Substitutions in a minibinder against a bacterial HPt domain

The target is an HPt domain-containing protein from an Alphaproteobacteria bacterium: MAAESEALQLIADEFVNSLPERMTAIEMAFDTLAKAPSEADLLNDFYHKVHNLAGSSGTFGFSQFSEIARKILNFLEPSIKGLSPLTDDVIRIVDPVLQELILESRAPVQLEGWL

The starting minibinder has 77 residues: DEEEESEEEIERRAESLAKRLLKANRDQVEEEGEGEDDDDDEEGIEELLALLEKLKKKYGDDKFIRKFVEIFEEMIQ

Folding the sequences together gives this model.
Amino acid sequence: MAAESEALQLIADEFVNSLPERMTAIEMAFDTLAKAPSEADLLNDFYHKVHNLAGSSGTFGFSQFSEIARKILNFLEPSIKGLSPLTDDVIRIVDPVLQELILESRAPVQLEGWL
Amino acid sequence: DEEEESEEEIERRAESLAKRLLKANRDQVEEEGEGEDDDDDEEGIEELLALLEKLKKKYGDDKFIRKFVEIFEEMIQ
Repeated sequence: MAAESEALQLIADEFVNSLPERMTAIEMAFDTLAKAPSEADLLNDFYHKVHNLAGSSGTFGFSQFSEIARKILNFLEPSIKGLSPLTDDVIRIVDPVLQELILESRAPVQLEGWL
Repeated sequence: DEEEESEEEIERRAESLAKRLLKANRDQVEEEGEGEDDDDDEEGIEELLALLEKLKKKYGDDKFIRKFVEIFEEMIQ
């Protein structure tokens, strides 16, 4: 009864506590990718980090935060799928969305009754 | 008012929650990546496991939390 709700909230609290380190790693991966956008390994690394964040944040009911992360993924999808090279234009579009994600990460909003 | 649950009831509820959490995680990955695959799923699961291990270290005296984390870990083997 209350134990399930408490456990879920404790997990969500641990997720939020992990965000500063995760956002730092994502920001570093982005900066590295932006310096060498043709490097597939760097693109895959940044994409996987954001993808994992979108999934885990959505899992814990942080739907708005997850949606911001998914916007980044959507801009990267053509390049991940090999349909087009990653351009500086896409990097310029992703940058402000990443800043929005970082800002939201400081106090993400959780849906009531999320699970 | 506090009632002691049987160990069987604690385990059943912990298993139910673990199944719900795993399903929620898998639904997020599938929704995002049609055609994206097992590699992403496993990476997301490892981060979730890391969070759950931290939870068990902090609150492992709580029988429900301990069982919940243990069952979740067993489910993904």

The site is mostly helical. At one end, binder leucines and aromatics cover a largely nonpolar patch around the target's Ala7, Leu8, Leu10, Ile11, Phe15 and Phe60. At the other, the binder meets the target's more polar His48, His51, Asn52 and Arg70. All structures and changes in binding described here come from computation, not experiment. Each design is made from, and compared with, the template, meaning the best design so far.

1. The first substitution is phenylalanine 64 to leucine, in the binder's third helix, where the ring rests against the target's Ala3, Glu4 and Ala7. The design is predicted to bind worse. Leu64 finds no stable contact, and binder Arg13 loses its salt bridge to target Glu4. Leucine is probably too small to cover this surface.

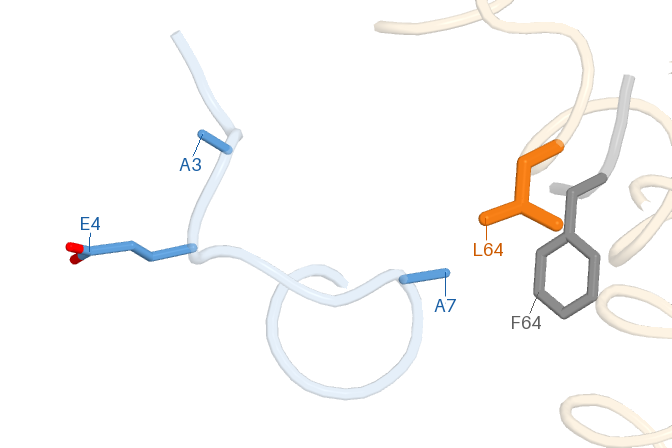
Phenylalanine 64 to leucine, with the old side chain gray, the new one orange, and target Ala3, Glu4 and Ala7 blue. Dashes in these pictures mark polar contacts in a single prediction; only those that persist from model to model count as bonds in the text.

2. Asparagine 25 to aspartate alters a first-helix residue that touches and hydrogen-bonds to target Thr59. This comes out behind in the prediction. Asp25 only grazes the threonine, suggesting that the contact needs the neutral amide, which can donate a hydrogen bond as a carboxylate cannot.

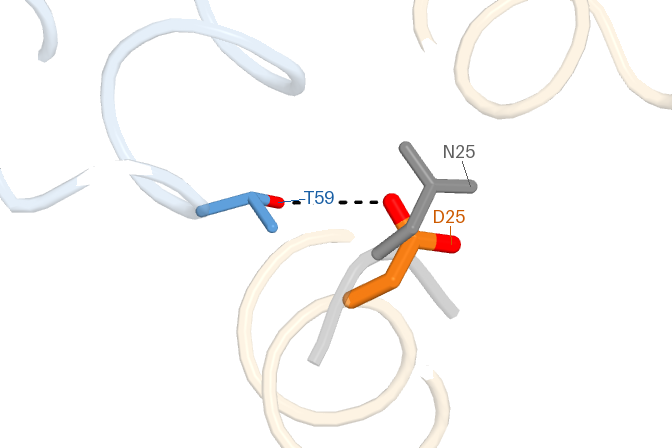
Asparagine 25 to aspartate, beside target Thr59.

3. Arginine 20 to tryptophan replaces a first-helix side chain that lies against target Leu115 and hydrogen-bonds to its backbone. Predicted binding is about the same, so the template stays. Trp20 gives up that bond but contacts both Leu8 and Leu115 of the target, and the added nonpolar contact may offset the loss.

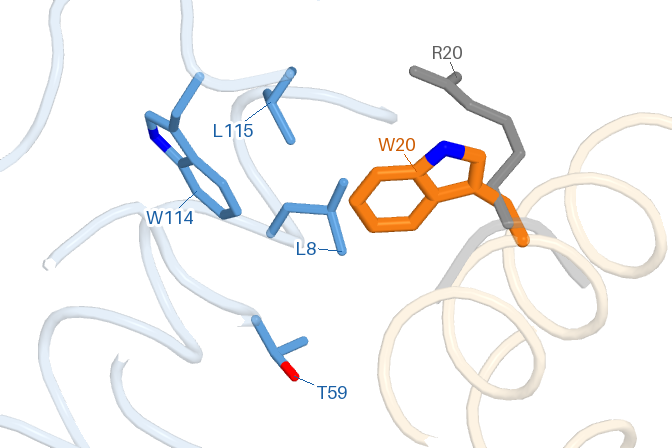
Arginine 20 to tryptophan, with target Leu8, Thr59, Trp114 and Leu115.

4. In the second helix, aspartate 40 to glutamate lengthens a residue that hydrogen-bonds to target His48 and touches target His51. The prediction puts it level with the template, and it is not kept. Glu40 bonds to both histidines, a gain perhaps cancelled by the cost of ordering a more flexible side chain.

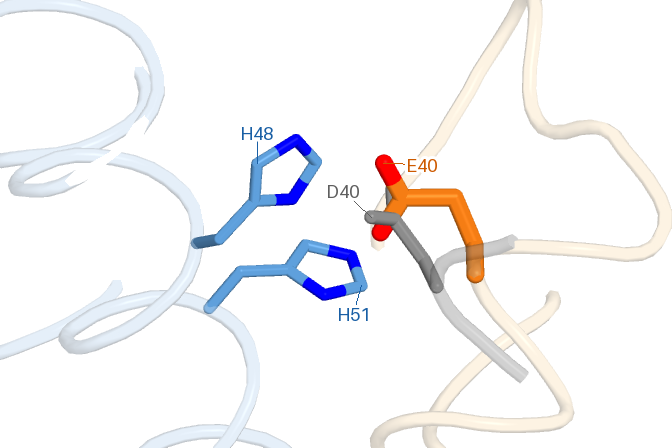
Aspartate 40 to glutamate, with target His48 and His51.

5. Alanine 24 to isoleucine enlarges a first-helix residue that just brushes the target's Thr59 and Leu115. The design falls behind in the prediction. Ile24 does settle against Thr59, but binder Gln28 loses contact with that threonine, and binder Phe64 with target Ala3. The branched side chain may nudge the binder out of position.

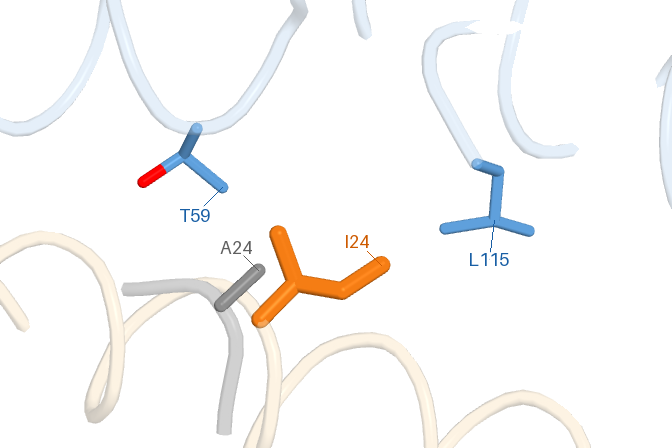
Alanine 24 to isoleucine, near target Thr59 and Leu115.

6. Leucine 21 to tyrosine changes a first-helix residue that sits against target Phe60. This design is predicted to bind far worse. It cannot be placed reliably on the target, so its contacts are unknown. A rigid ring with a hydroxyl plausibly fits poorly in a space that suits leucine.

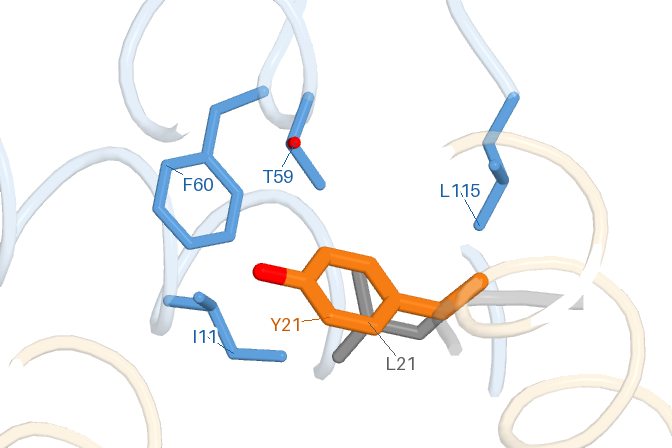
Leucine 21 to tyrosine, overlaid on the template's pose, with target Ile11, Thr59, Phe60 and Leu115.

7. Aspartate 40 to leucine makes the binder's partner for target His48 and His51 nonpolar. In the prediction, it comes out behind. Leu40 has no lasting contact, and hydrogen bonds elsewhere to the target's Asn52 and Thr59 disappear. Since glutamate is tolerated, the position seems to need a polar group that can engage the histidines.

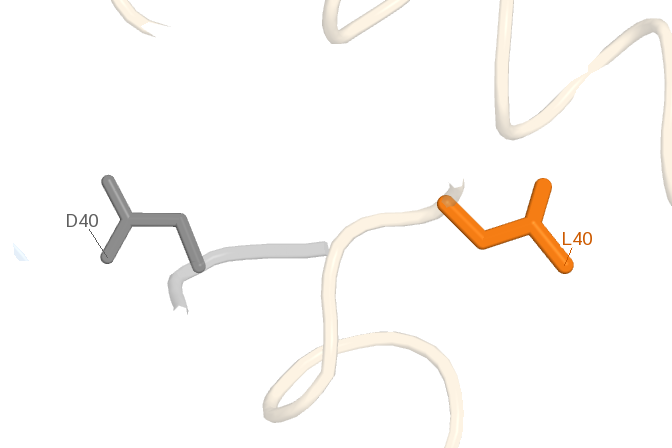
Aspartate 40 to leucine, with the old binder overlaid on the new pose and no target residue near enough to draw.

8. Glutamate 43 to histidine changes a second-helix residue that leans on target His48. Predicted binding hardly moves, and glutamate stays. His43 touches target His51 instead, apparently an even trade. Binder Glu47 also loses its hydrogen bond to target Asn52, as it does in design 3, so that bond looks dispensable.

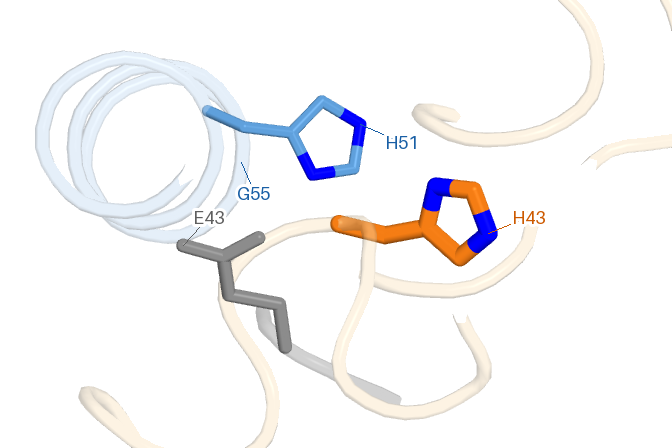
Glutamate 43 to histidine, with the old binder overlaid on the new pose, near target His51 and Gly55.

9. Leucine 21 to phenylalanine puts a plain ring where leucine meets target Phe60. The design comes out far behind in the prediction, with no trustworthy bound arrangement. Both aromatics fare badly, which points to the size or shape of the ring more than to tyrosine's hydroxyl.

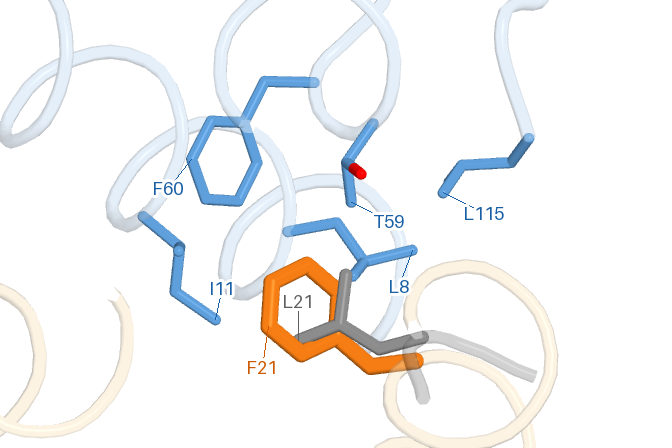
Leucine 21 to phenylalanine, among target Leu8, Ile11, Thr59, Phe60 and Leu115.

10. Phenylalanine 64 to tyrosine adds a hydroxyl to the ring covering the target's Ala3, Glu4 and Ala7. Binding is predicted to be worse. Tyr64 keeps the same neighbours, so its own contacts do not explain the result. Elsewhere, binder Arg20 replaces Arg13 in the salt bridge to target Glu4, and the backbone of binder Gly44 loses its hydrogen bond to target Asn52.

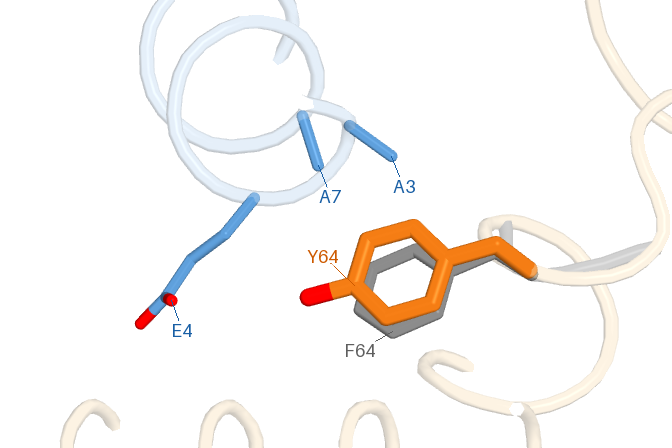
Phenylalanine 64 to tyrosine, with target Ala3, Glu4 and Ala7.

11. Phenylalanine 64 to lysine swaps that same ring, over target Ala3, Glu4 and Ala7, for a flexible, charged chain. The prediction places it far behind. Lys64 touches only Ala3 and forms no salt bridge with Glu4. Together, the variants suggest that this surface prefers a broad, wholly nonpolar side chain.

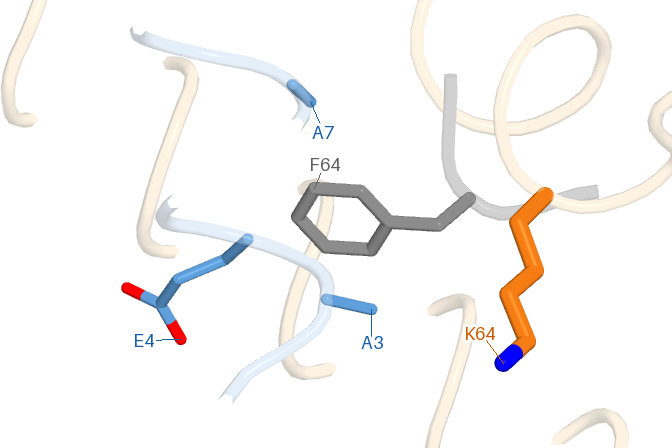
Phenylalanine 64 to lysine, with target Ala3, Glu4 and Ala7.

12. Leucine 55 to proline falls in the second helix, where the leucine nestles against target Leu10 and Ile11. The design is predicted to bind much worse, and no dependable model of the complex emerges. Proline lacks the backbone hydrogen that a helix uses for bonding, so it probably distorts the helix as well as removing a hydrophobic contact.

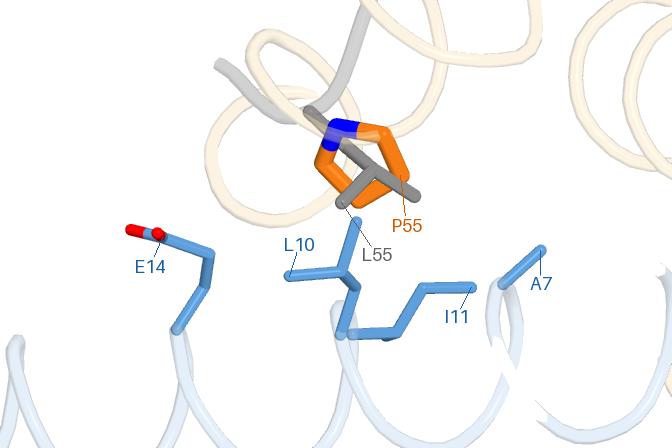
Leucine 55 to proline, with target Ala7, Leu10, Ile11 and Glu14.

13. Glutamate 32 to leucine lies in the loop after the first helix, where the glutamate hydrogen-bonds to target His51 and forms a salt bridge with target Arg70. It comes out ahead in the prediction and becomes the template. Leu32 still touches both residues and adds target Ala54, while binder Glu31 takes over the salt bridge. The likely gain is nonpolar contact without sacrificing the charge pair.

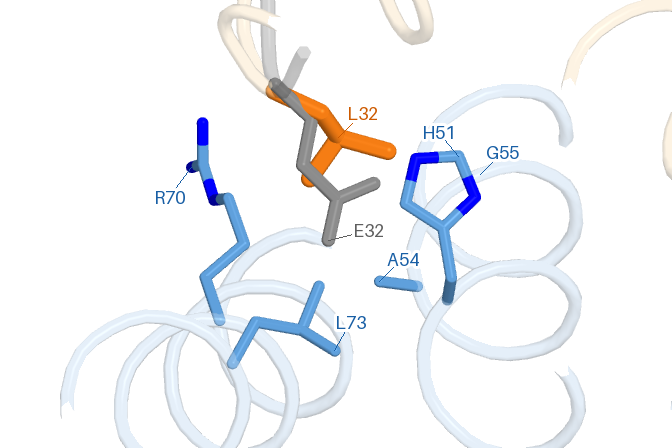
Glutamate 32 to leucine, with target His51, Ala54, Gly55, Arg70 and Leu73.

14. Lysine 58 to arginine alters a second-helix residue that lies along target Glu14 and pairs with its charge. Against the new template, it is predicted to bind worse. Arg58 preserves the salt bridge but not the close packing, so the fit of lysine's slimmer chain may matter alongside its charge.

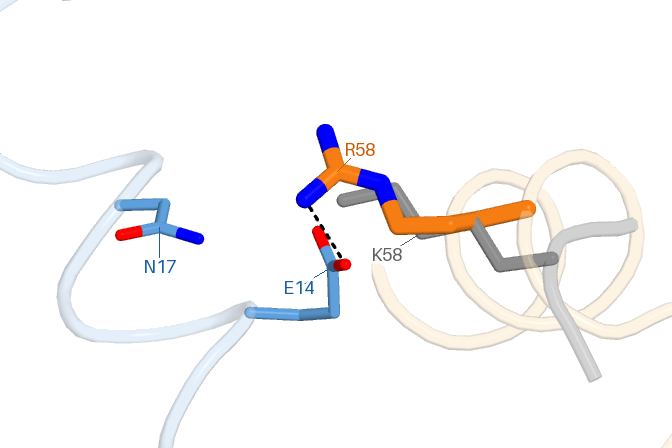
Lysine 58 to arginine, near target Glu14 and Asn17.

15. Glutamate 31 to tyrosine, at the end of the first helix, replaces the residue now paired with target Arg70. The prediction is essentially unchanged, and the substitution is not carried forward. Tyr31 contacts and hydrogen-bonds to the target's Glu67 and Arg70. That may just balance losing the salt bridge and the bond from binder Asn25 to target Thr59.

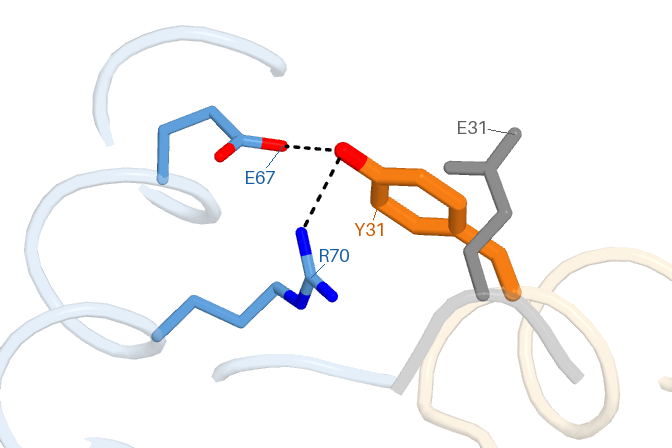
Glutamate 31 to tyrosine, with target Glu67 and Arg70.

16. Glutamate 47 to tryptophan changes a second-helix residue that forms a salt bridge with target Arg22 and touches target Asn52. Predicted binding is far worse. The binder's placement becomes uncertain, leaving no contacts to interpret. The lost charge pair, the bulky ring in the middle of the interface, or both could be responsible.

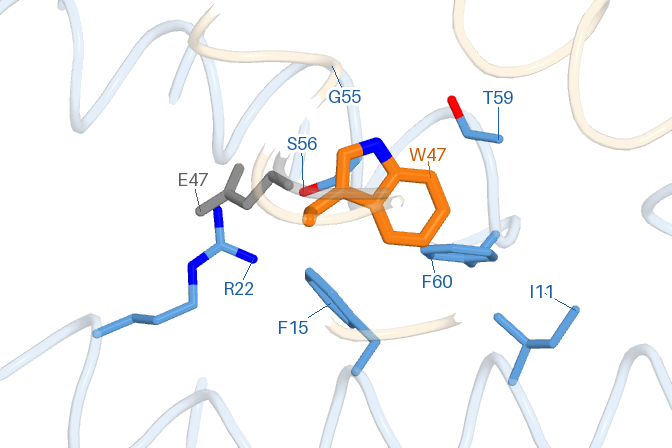
Glutamate 47 to tryptophan, overlaid on the template's pose, with target residues including Phe15, Arg22, Ser56 and Phe60.

17. Glycine 33 to proline changes the loop residue next to binder Leu32; the glycine has no consistent contact with the target. This design is predicted to bind better and becomes the template. Pro33 rests on the target's Leu73 and Glu77, and its backbone hydrogen-bonds to target Tyr47 and His51. The backbone of binder Glu34 also bonds to Tyr47. Proline probably steadies the loop in a shape that fits, while adding nonpolar surface.

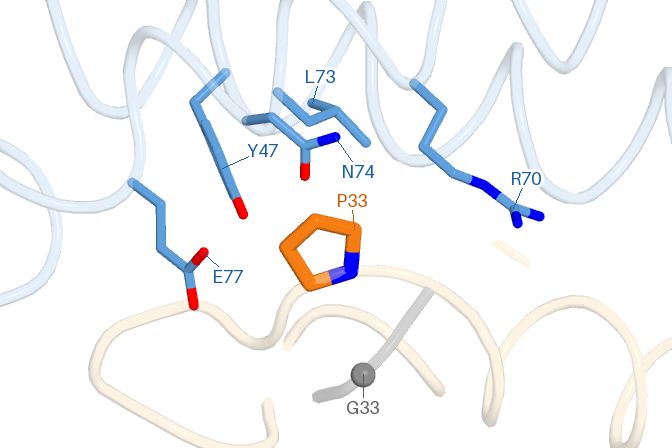
Glycine 33 to proline, with target Tyr47, Arg70, Leu73, Asn74 and Glu77.

18. Phenylalanine 64 to leucine is now made in the template carrying Leu32 and Pro33, where the ring contacts target Met1 and Glu4. It comes out behind in the prediction. Leu64 retains only Met1, and a new salt bridge from binder Arg20 to target Glu4 apparently cannot make up for the smaller side chain.

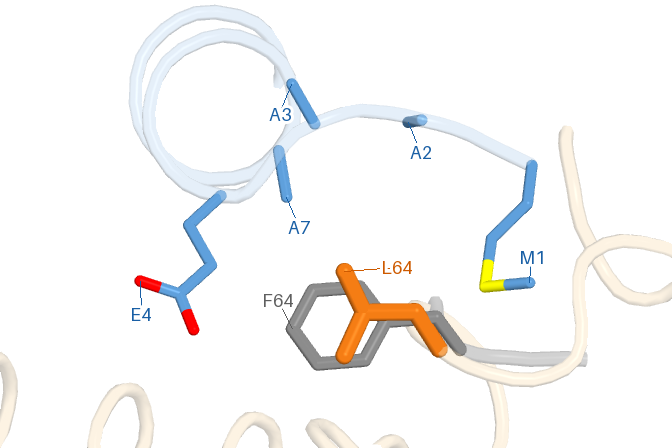
Phenylalanine 64 to leucine, with target Met1, Ala2, Ala3, Glu4 and Ala7.

The best overall is design 17, which combines glutamate 32 to leucine with glycine 33 to proline. It is predicted to bind far better than the starting design, and its interface is modelled with confidence.

Its sequence is: DEEEESEEEIERRAESLAKRLLKANRDQVEELPEGEDDDDDEEGIEELLALLEKLKKKYGDDKFIRKFVEIFEEMIQ

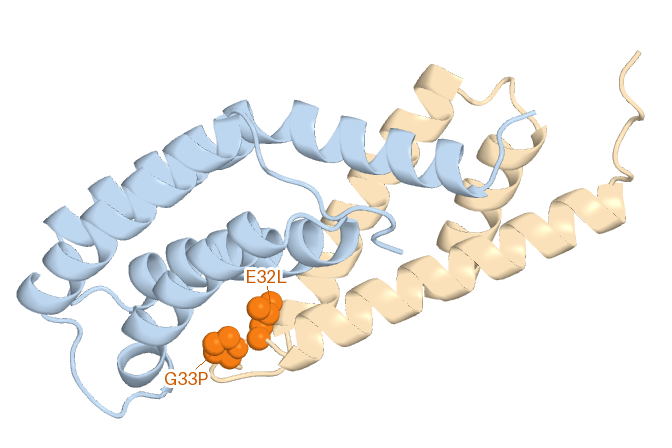
The final complex, with the target pale blue, the binder pale orange, and the substituted side chains Leu32 and Pro33 as orange spheres.

The predictions favor a binder that covers the target's nonpolar patch with closely fitting side chains. Binder Leu48, Leu51, Leu52 and Leu55 line the surface around target Leu10, Ile11, Phe15 and Phe60, although only Leu55 among them is tested. Phenylalanine is preferred at binder position 64, against the target's N-terminus. In the binder's loop, the favored residues are leucine at 32, against target His51 and Ala54, and proline at 33, against target Leu73 and Glu77.

Among polar contacts, the predictions favor a neutral amide at binder position 25 for target Thr59, either acidic residue at 40 for target His48, glutamate at 47 for target Arg22, and lysine at 58 for target Glu14. Binder positions 20, 31 and 43 each tolerate the one alternative tried. The binder substitutions to avoid, by prediction, are aromatic rings at 21, branched bulk at 24, aspartate at 25, leucine at 40, tryptophan at 47, proline within the helix at 55, arginine at 58, and smaller or more polar side chains at 64.